User: The target is a beta-lactamase-inhibitor-like PepSY-like domain-containing protein from Bacteroidota.
Target sequence: MKTAFLLFATILVTKISTAQLKSTPICSPLSVDILDGNVNKLYPESPYGEIKNRLPCFTESIDEPSATGCAGVFFKDKGISFYTYRDYIEITEGFKGTLSLPLLGADRSSLFKWLGLPKMKDNAFEAYQVRHGILVVYFDNNGKINKLQISSRTAETLRLCE
Starting binder design: MSEKYEELAEDILKQKDAEDAFYAIQQAFQRARAEGGSPEKLEELLELLKAVLKELYDNGIRIRIGDYDIRDEDDVDELLARYAEAIE

Predicted complex (target, then binder):
């Protein structure tokens, strides 16, 4: 009687547990603090495992650098990627979250009011000092921001993935 | 050891210190503005920016902030006016 009851309960629990573990994990809404240089209080140098634990909704993760050196935690469906071996976070058009400054799609001429003077200026990009490192903004052919990068490195030491 | 090299080293450090101070105060200004800081707080930070730039200019040190040269008091005033427009 006890043995039969335990077997029945074990089977029932196993079946219920299997049915509950099939979905993609849900993340809290993504919030980027541009001037601080973080995403949900995760920083460009945050450990690979911490990013995965706090943002389990990633679409792909690569623990070790490939020949190209592009390991990280990627949210391809949300337009954000953590390149953990290069210490930068990349945010692209279609980002599914909030930016503390409305930079994506902003005109190049509008940046001074939010960011002041850049540390580096080029035709294709500008680099700004923020609290935790740098912010790099990229411009499309119409002079509108289509990509952001946040890094704990300097403009001189930052090395990008292809 | 020579007085010439000590003077050169001091000038390099003053340029670096001015850039560091400028960007630190700029970060505080942009942070305060983004967080809805009072006009009074923003004006205090502008006065700090002015004080940093003017002291170094008054000491005859050529100042370069990014690609922006500060060569006279008009350059300081022009730059500060751009920040002041952001308070409105």
């Amino acid at each position: 009687m006890k043995t039969a009851f335990l077997l029945f309960a074990t089977i029932l629990v196993t079946k219920i547990s299997t049915a509950q573990l099939k979905s993609t994990p849900i993340c809290s809404p993504l919030s980027v603090d541009i001037l601080d240089g973080n995403v949900n209080k995760l920083y460009p140098e945050s450990p690979y495992g911490e990013i995965k634990n706090r943002l389990p909704c990633f679409t792909e993760s690569i623990d070790e650098p490939s020949a190209t050196g592009c390991a990280g935690v990627f949210f391809k469906d949300k337009g954000i990627s953590f390149y953990t071996y290069r210490d930068y976070i990349e945010i692209t058009e279609g980002f599914k979250g909030t930016l503390s400054l409305p930079l994506l799609g902003a005109d190049r001429s509008s940046l001074f009011k939010w960011l002041g003077l850049p540390k580096m200026k080029d035709n294709a990009f500008e680099a700004y000092q923020v609290r935790h490192g740098i912010l790099v903004v990229y411009f499309d052919n119409n002079g509108k921001i289509n990509k952001l990068q946040i890094s704990s490195r300097t403009a001189e030491t930052l090395r990008l993935c292809e | 050891m020579s007085e010439k090299y000590e003077e050169l080293a001091e000038d390099i450090l003053k340029q670096k210190d001015a850039e560091d101070a400028f960007y630190a105060i700029q970060q505080a200004f942009q942070r305060a503005r983004a967080e809805g800081g009072s006009p009074e707080k923003l004006e205090e930070l502008l006065e700090l920016l002015k004080a940093v730039l003017k002291e170094l200019y008054d000491n005859g040190i050529r100042i370069r902030i990014g690609d922006y040269d500060i060569r006279d008091e008009d350059d300081v005033d022009e730059l500060l006016a751009r920040y002041a427009e952001a308070i409105e």
Every structure and every binding outcome discussed here is a computer prediction, with no laboratory measurement behind it. What's the likely effect of Arg33Asp in the binder?

Expert: Likely a loss in binding, so the starting design stays the current lead. Arg33 sits on the binder's helix 1, where its side chain hydrogen-bonds to the backbone of the target's Lys113 and lies against that residue. In the model, Asp33 keeps no steady contact with the target. The probable reason is length: aspartate is much shorter than arginine and seems unable to reach the same spot.

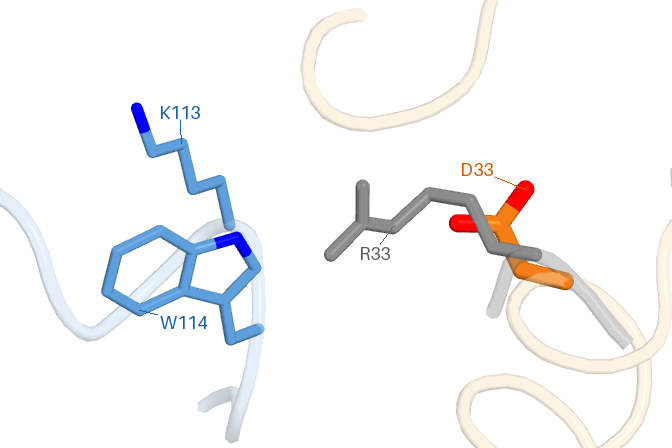
Close-up of Arg33Asp, with the old side chain in gray, the new one in orange, and the target's Lys113 and Trp114 in blue. Dashes in these pictures mark polar contacts in a single prediction; the text counts only contacts that most of the models share.

User: If you tried Arg82Glu in the binder, what outcome for binding would you anticipate?

Expert: Essentially no change, by the prediction, and the starting design remains the lead. Residue 82 is on the binder's helix 3. Arg82 rests against the target's Phe112, and Glu82 is modelled doing the same. The replacement reverses the charge, but the listed partner is an uncharged aromatic residue, which may be why the reversal matters so little.

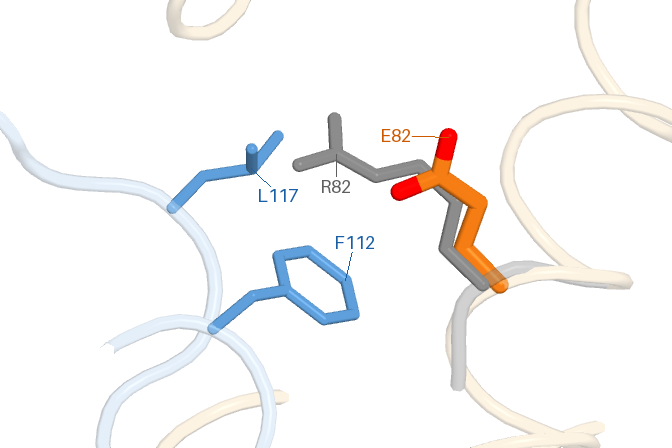
Close-up of Arg82Glu, with the target's Phe112 and Leu117.

User: Weaker or stronger: the binder with Gln26Asn?

Expert: Weaker, according to the prediction, so this replacement is not kept. Gln26, on helix 1, uses its side chain to hydrogen-bond to the backbone of the target's Leu115 and Leu117, and it also lies against Gly116. Asn26 holds only the bond to Leu115. The binder's Tyr83 partly compensates, touching Gly116 and bonding to the backbone of Leu117, yet the trial still comes out behind. Asparagine carries the same amide group on a shorter side chain, so the lost reach is a likely cause.

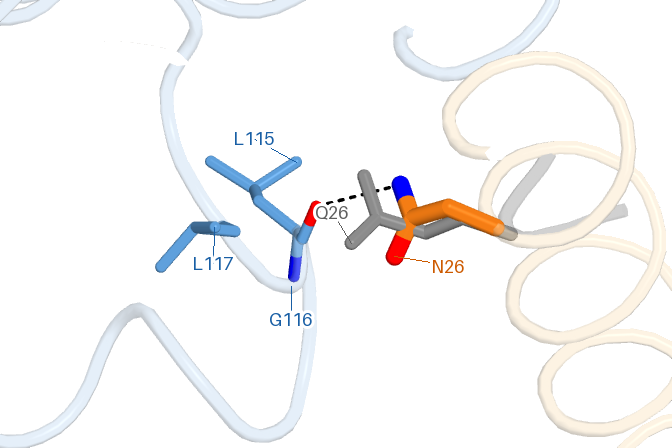
Close-up of Gln26Asn, with the target's Leu115, Gly116 and Leu117.

User: Would Ala86Leu leave the binder binding the target any differently from the running best?

Expert: Yes, more strongly, as predicted, and the design carrying Leu86 becomes the current lead. Position 86 is on helix 3, near the end of the binder. Ala86 makes only marginal contact with the target's Lys113, whereas Leu86 is modelled against both Phe112 and Lys113. Elsewhere, the binder's Gln30 gains a side-chain hydrogen bond to the backbone of Phe112. The larger nonpolar side chain probably helps by covering more of the target's surface, Phe112 in particular.

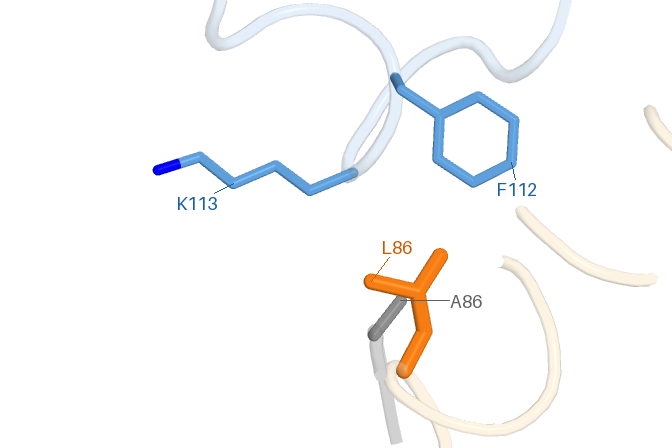
Close-up of Ala86Leu, with the target's Phe112 and Lys113.

User: Now with Leu86 in place, what's the likely effect of Gln26Phe?

Expert: Likely a loss in binding, and a large one, so Gln26 stays. In the current lead, Gln26 still bonds to the backbone of Leu115 and Leu117 and lies against Gly116 on the target. With Phe26, the model can't place the complex with confidence, so there are no new contacts to interpret. One plausible reason is that phenylalanine has no polar group in its side chain to replace those two hydrogen bonds.

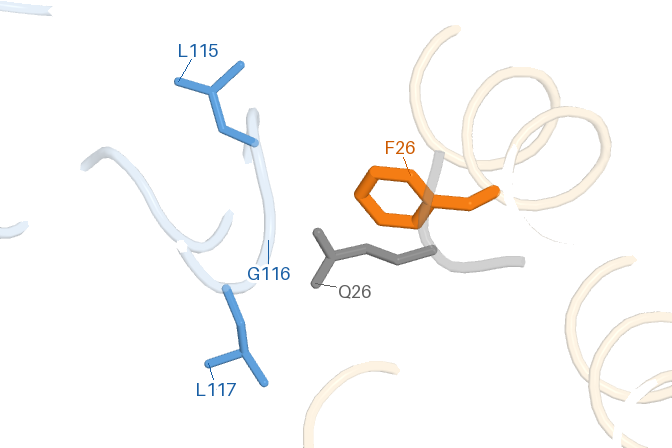
Close-up of Gln26Phe, with the target's Leu115, Gly116 and Leu117.

User: If you tried Tyr23Ile in the binder, what outcome for binding would you anticipate?

Expert: A decline, predicted to be large, and the lead is unchanged. Tyr23 is on helix 1. Its side chain hydrogen-bonds to the backbone of the target's Pro118 and lies against Pro118, Lys119 and Gln129. Ile23 keeps only the contact with Gln129. Isoleucine is nonpolar too, but it is smaller and has neither the ring nor the hydroxyl group, which probably accounts for much of the loss.

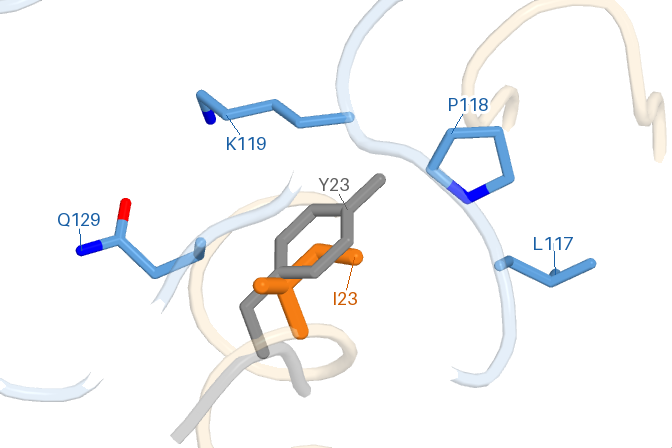
Close-up of Tyr23Ile, with the target's Leu117, Pro118, Lys119 and Gln129.

User: Weaker or stronger: the binder with Tyr83Leu?

Expert: Weaker, and by a wide margin in the prediction, so Tyr83 is retained. This helix 3 residue lies against the target's Phe112, and Leu83 is modelled there as well. Other things shift: the binder's Gln30 loses its bond to the backbone of Phe112, and its Arg31 ends up near the target's Arg131, a pairing of like charges. The loss of the aromatic ring may matter, but the contacts alone don't fully explain so large a drop.

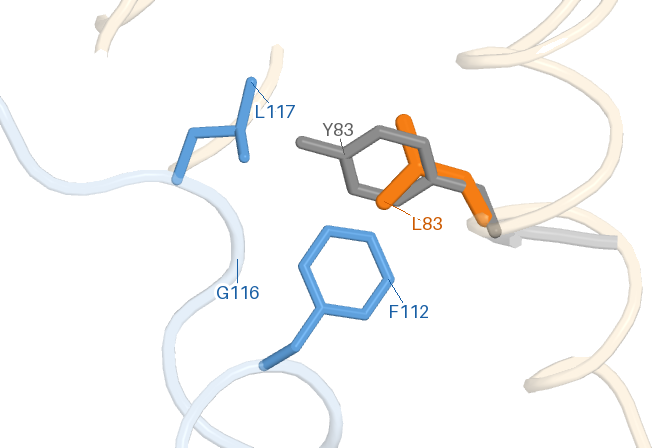
Close-up of Tyr83Leu, with the target's Phe112, Gly116 and Leu117.

User: Would Ala24Ile leave the binder binding the target any differently from the running best?

Expert: No, essentially no differently, as far as the prediction can tell, and the lead stands. Position 24 is on helix 1, and neither Ala24 nor Ile24 has a steady contact with the target. The visible change is at the binder's Arg31, which adds a salt bridge to the target's Asp36 but also comes close to the like-charged Arg131. Those two effects may roughly cancel.

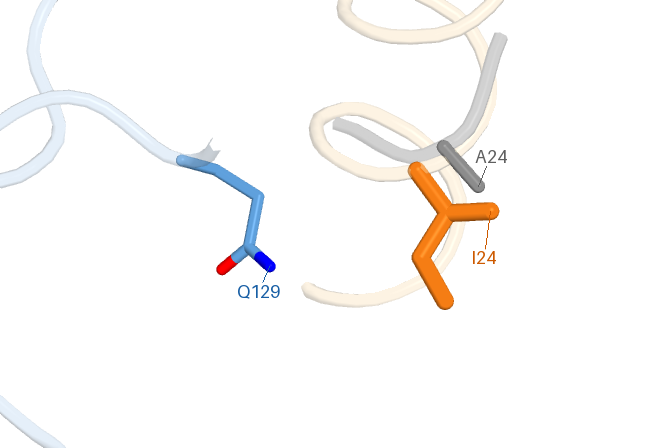
Close-up of Ala24Ile, with the target's Gln129.

User: Back to helix 3. What's the likely effect of Tyr83Arg?

Expert: Likely a loss in binding, again a large one, with the current lead unchanged. Tyr83 gives the interface an aromatic surface against the target's Phe112. With Arg83, the predicted complex is too uncertain for any contact to be read from it. A reasonable inference is that a charged side chain is a poor substitute for an aromatic one beside Phe112.

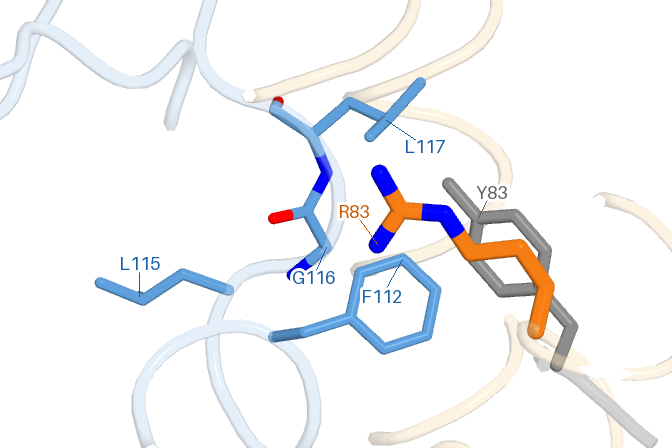
Close-up of Tyr83Arg, with the variant laid onto the earlier design's pose and the target's Phe112, Leu115, Gly116 and Leu117 shown.

User: If you tried Tyr83Gly in the binder, what outcome for binding would you anticipate?

Expert: A decline, and the prediction makes it a large one, so Tyr83 stays in the lead. Glycine has no side chain to set against the target's Phe112, so the contact that Tyr83 supplies has nothing to replace it. That absence is the likeliest reason. Here too the model gives no reliable placement of the complex, which leaves the details open.

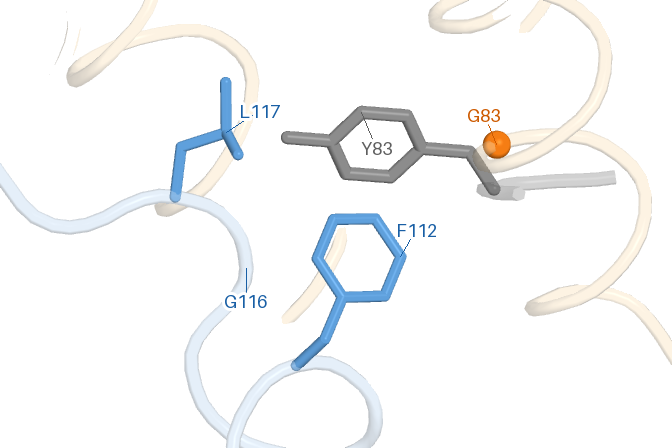
Close-up of Tyr83Gly, with the variant laid onto the earlier design's pose and the target's Phe112, Gly116 and Leu117 shown.

User: Weaker or stronger: the binder with Arg31Lys?

Expert: Neither, by the prediction, and the current lead keeps its arginine. Arg31, on helix 1, forms a salt bridge with the target's Asp33 and lies against Leu35. Lys31 keeps both contacts and adds a salt bridge and packing with Asp36. The positive charge is preserved, which fits the steady result, although the extra contacts bring no predicted gain.

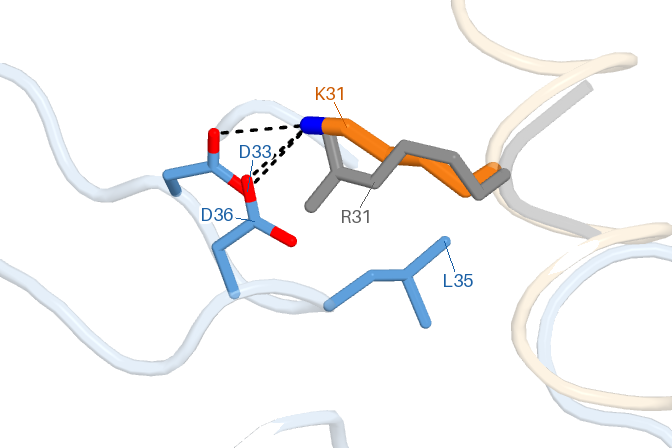
Close-up of Arg31Lys, with the target's Asp33, Leu35 and Asp36.

User: Would Leu86Gln leave the binder binding the target any differently from the running best?

Expert: Yes, more weakly, the prediction says, so Leu86 is kept. Leu86 touches the target's Phe112 and Lys113, while Gln86 keeps only Lys113. At the same time, the binder's Gln30 loses its bond to the backbone of Phe112, and its Arg31 sits near the target's Arg131 with the same charge. Glutamine is close to leucine in size but polar, so the likely problem is a poorer match to Phe112.

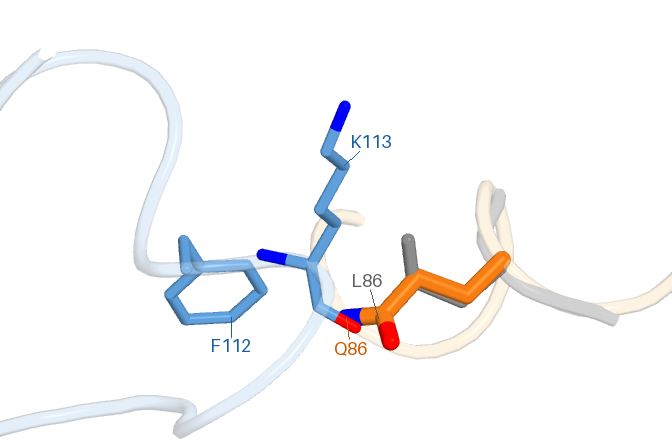
Close-up of Leu86Gln, with the target's Phe112 and Lys113.

User: What's the likely effect of Ala34Ser?

Expert: Likely no real change, so the lead stays as it is. Position 34 is on helix 1, at the margin of the interface. Ala34 has only slight contact with the target's Leu35, and so does Ser34. The two side chains are both small, and with so little contact in either case, the added hydroxyl group probably has little to act on.

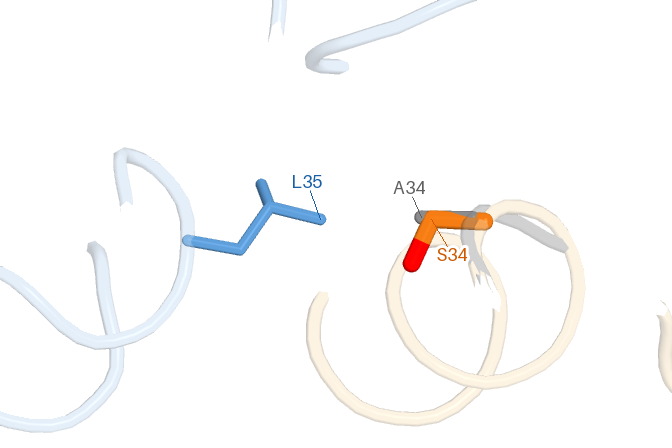
Close-up of Ala34Ser, with the target's Leu35.

User: If you tried Gln27Leu in the binder, what outcome for binding would you anticipate?

Expert: An improvement, as predicted, and the current lead now carries both Leu86 and Leu27. On helix 1, Gln27 hydrogen-bonds through its side chain to the backbone of the target's Leu35 and lies against Val130 and Arg131. Leu27 gives up that bond but packs against Leu35 itself while keeping the contacts with Val130 and Arg131. A nonpolar side chain probably suits the neighboring Leu35 and Val130 better than a polar one.

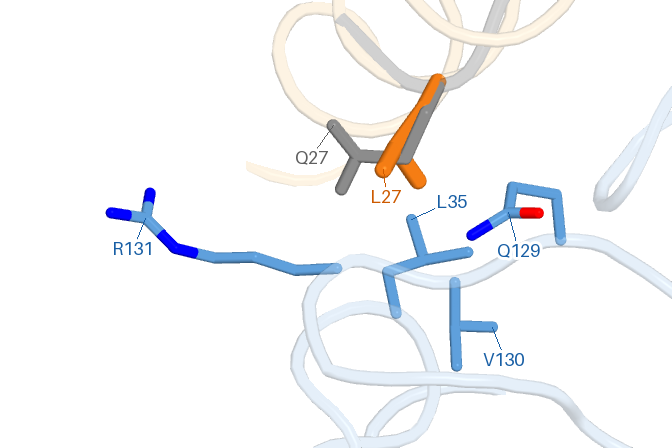
Close-up of Gln27Leu, with the target's Leu35, Gln129, Val130 and Arg131.

User: With Leu27 now included, weaker or stronger: the binder with Arg31Glu?

Expert: Neither, in the model's estimate, and Arg31 stays in the lead. Arg31 pairs with the target's Asp33 and touches Leu35. Glu31 still touches Leu35 but forms its salt bridge with the target's Arg131 instead. Since the target offers both charges nearby, one pairing can apparently stand in for the other. Another salt bridge, between the binder's Asp67 and the target's Lys121, disappears in this model without a clear predicted cost.

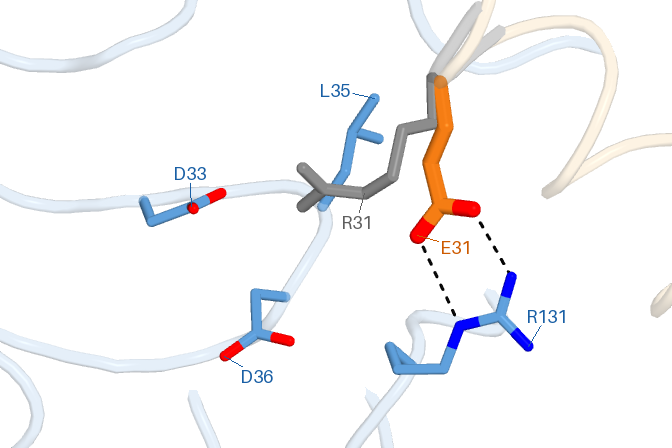
Close-up of Arg31Glu, with the target's Asp33, Leu35, Asp36 and Arg131.

User: Would Leu79Lys leave the binder binding the target any differently from the running best?

Expert: Yes, more weakly, with a large predicted drop, so Leu79 remains. Leu79 is on helix 3 and lies against the target's Leu117, one nonpolar side chain against another. With Lys79, the model no longer settles on a dependable arrangement, so no replacement contacts can be described. Putting a charged group where leucine met leucine is the probable fault.

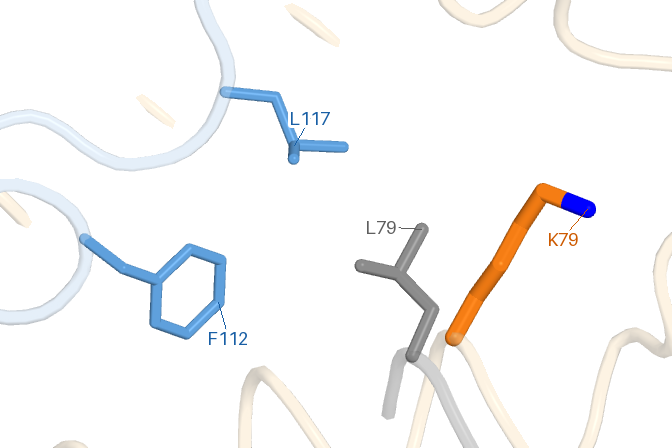
Close-up of Leu79Lys, with the target's Phe112 and Leu117.

User: What's the likely effect of Gln30Ala?

Expert: Likely no real change, and the current lead is left as it was. Gln30, on helix 1, bonds to the backbone of the target's Phe112 and lies against Trp114 and Leu115. Ala30 loses all of that and touches Leu35 instead. The contacts don't explain why so visible a loss costs so little. It does suggest that Gln30's hydrogen bond is not essential to the predicted binding.

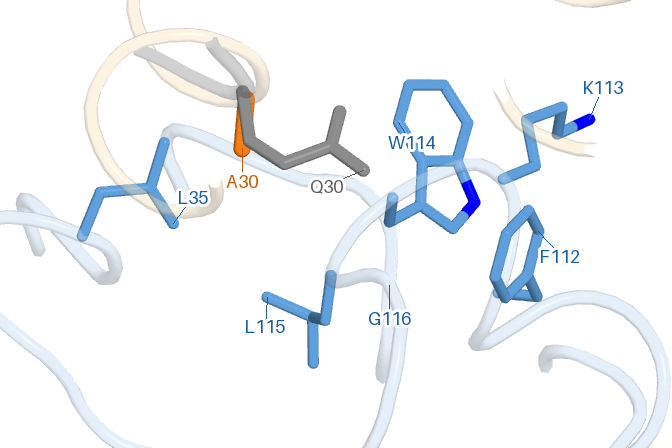
Close-up of Gln30Ala, with the target's Leu35, Phe112, Lys113, Trp114, Leu115 and Gly116.

User: Which design comes out best, and what does it show about this target?

Expert: The best is the starting design with two replacements, Ala86Leu and Gln27Leu. It is predicted to bind far more strongly than the start, and its modelled interface is a confident one.
Final design: MSEKYEELAEDILKQKDAEDAFYAIQLAFQRARAEGGSPEKLEELLELLKAVLKELYDNGIRIRIGDYDIRDEDDVDELLARYAELIE

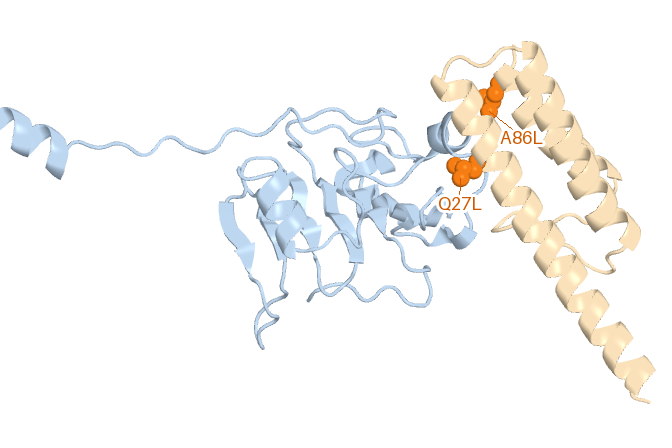
The whole final complex, with the target in pale blue, the binder in pale orange, and the side chains that differ from the start as orange spheres.

User: So what does this target want from a binder?

Expert: The predictions favor two binder helices that meet the target's stretch from Phe112 to Lys119, with helix 1 also reaching Leu35 and Val130.

On helix 3, they favor nonpolar and aromatic side chains. Tyr83 looks hardest to replace: leucine, arginine and glycine all bring large predicted losses. Position 79 calls for a nonpolar residue such as leucine against the target's Leu117, and lysine there is predicted to be very costly. Position 86 favors leucine over both alanine and glutamine, in keeping with a nonpolar contact on Phe112.

Helix 1 needs a more varied set. Tyr23 combines a ring with a hydrogen bond, and isoleucine does not make up for it. Position 26 favors glutamine, whose side chain has both the length and the polarity to reach the backbone of Leu115 and Leu117; asparagine falls short and phenylalanine fares far worse. Position 27 favors leucine beside Leu35 and Val130. At position 33, arginine's long reach to Lys113 is favored over aspartate.

Other positions are more forgiving. Arginine, lysine and glutamate score alike at position 31, as do arginine and glutamate at 82, glutamine and alanine at 30, alanine and serine at 34, and alanine and isoleucine at 24. The binder's Phe22, Ile65, Asp67 and Tyr68 also touch the target in the final model, but no replacement tests them, so their importance remains open.

What to avoid, on these predictions, is a charge at position 79 or 83, the loss of the ring at 23 or 83, and the loss of glutamine at 26. A hydrogen bond is also not worth keeping for its own sake: Gln27Leu gives one up and is still predicted to gain.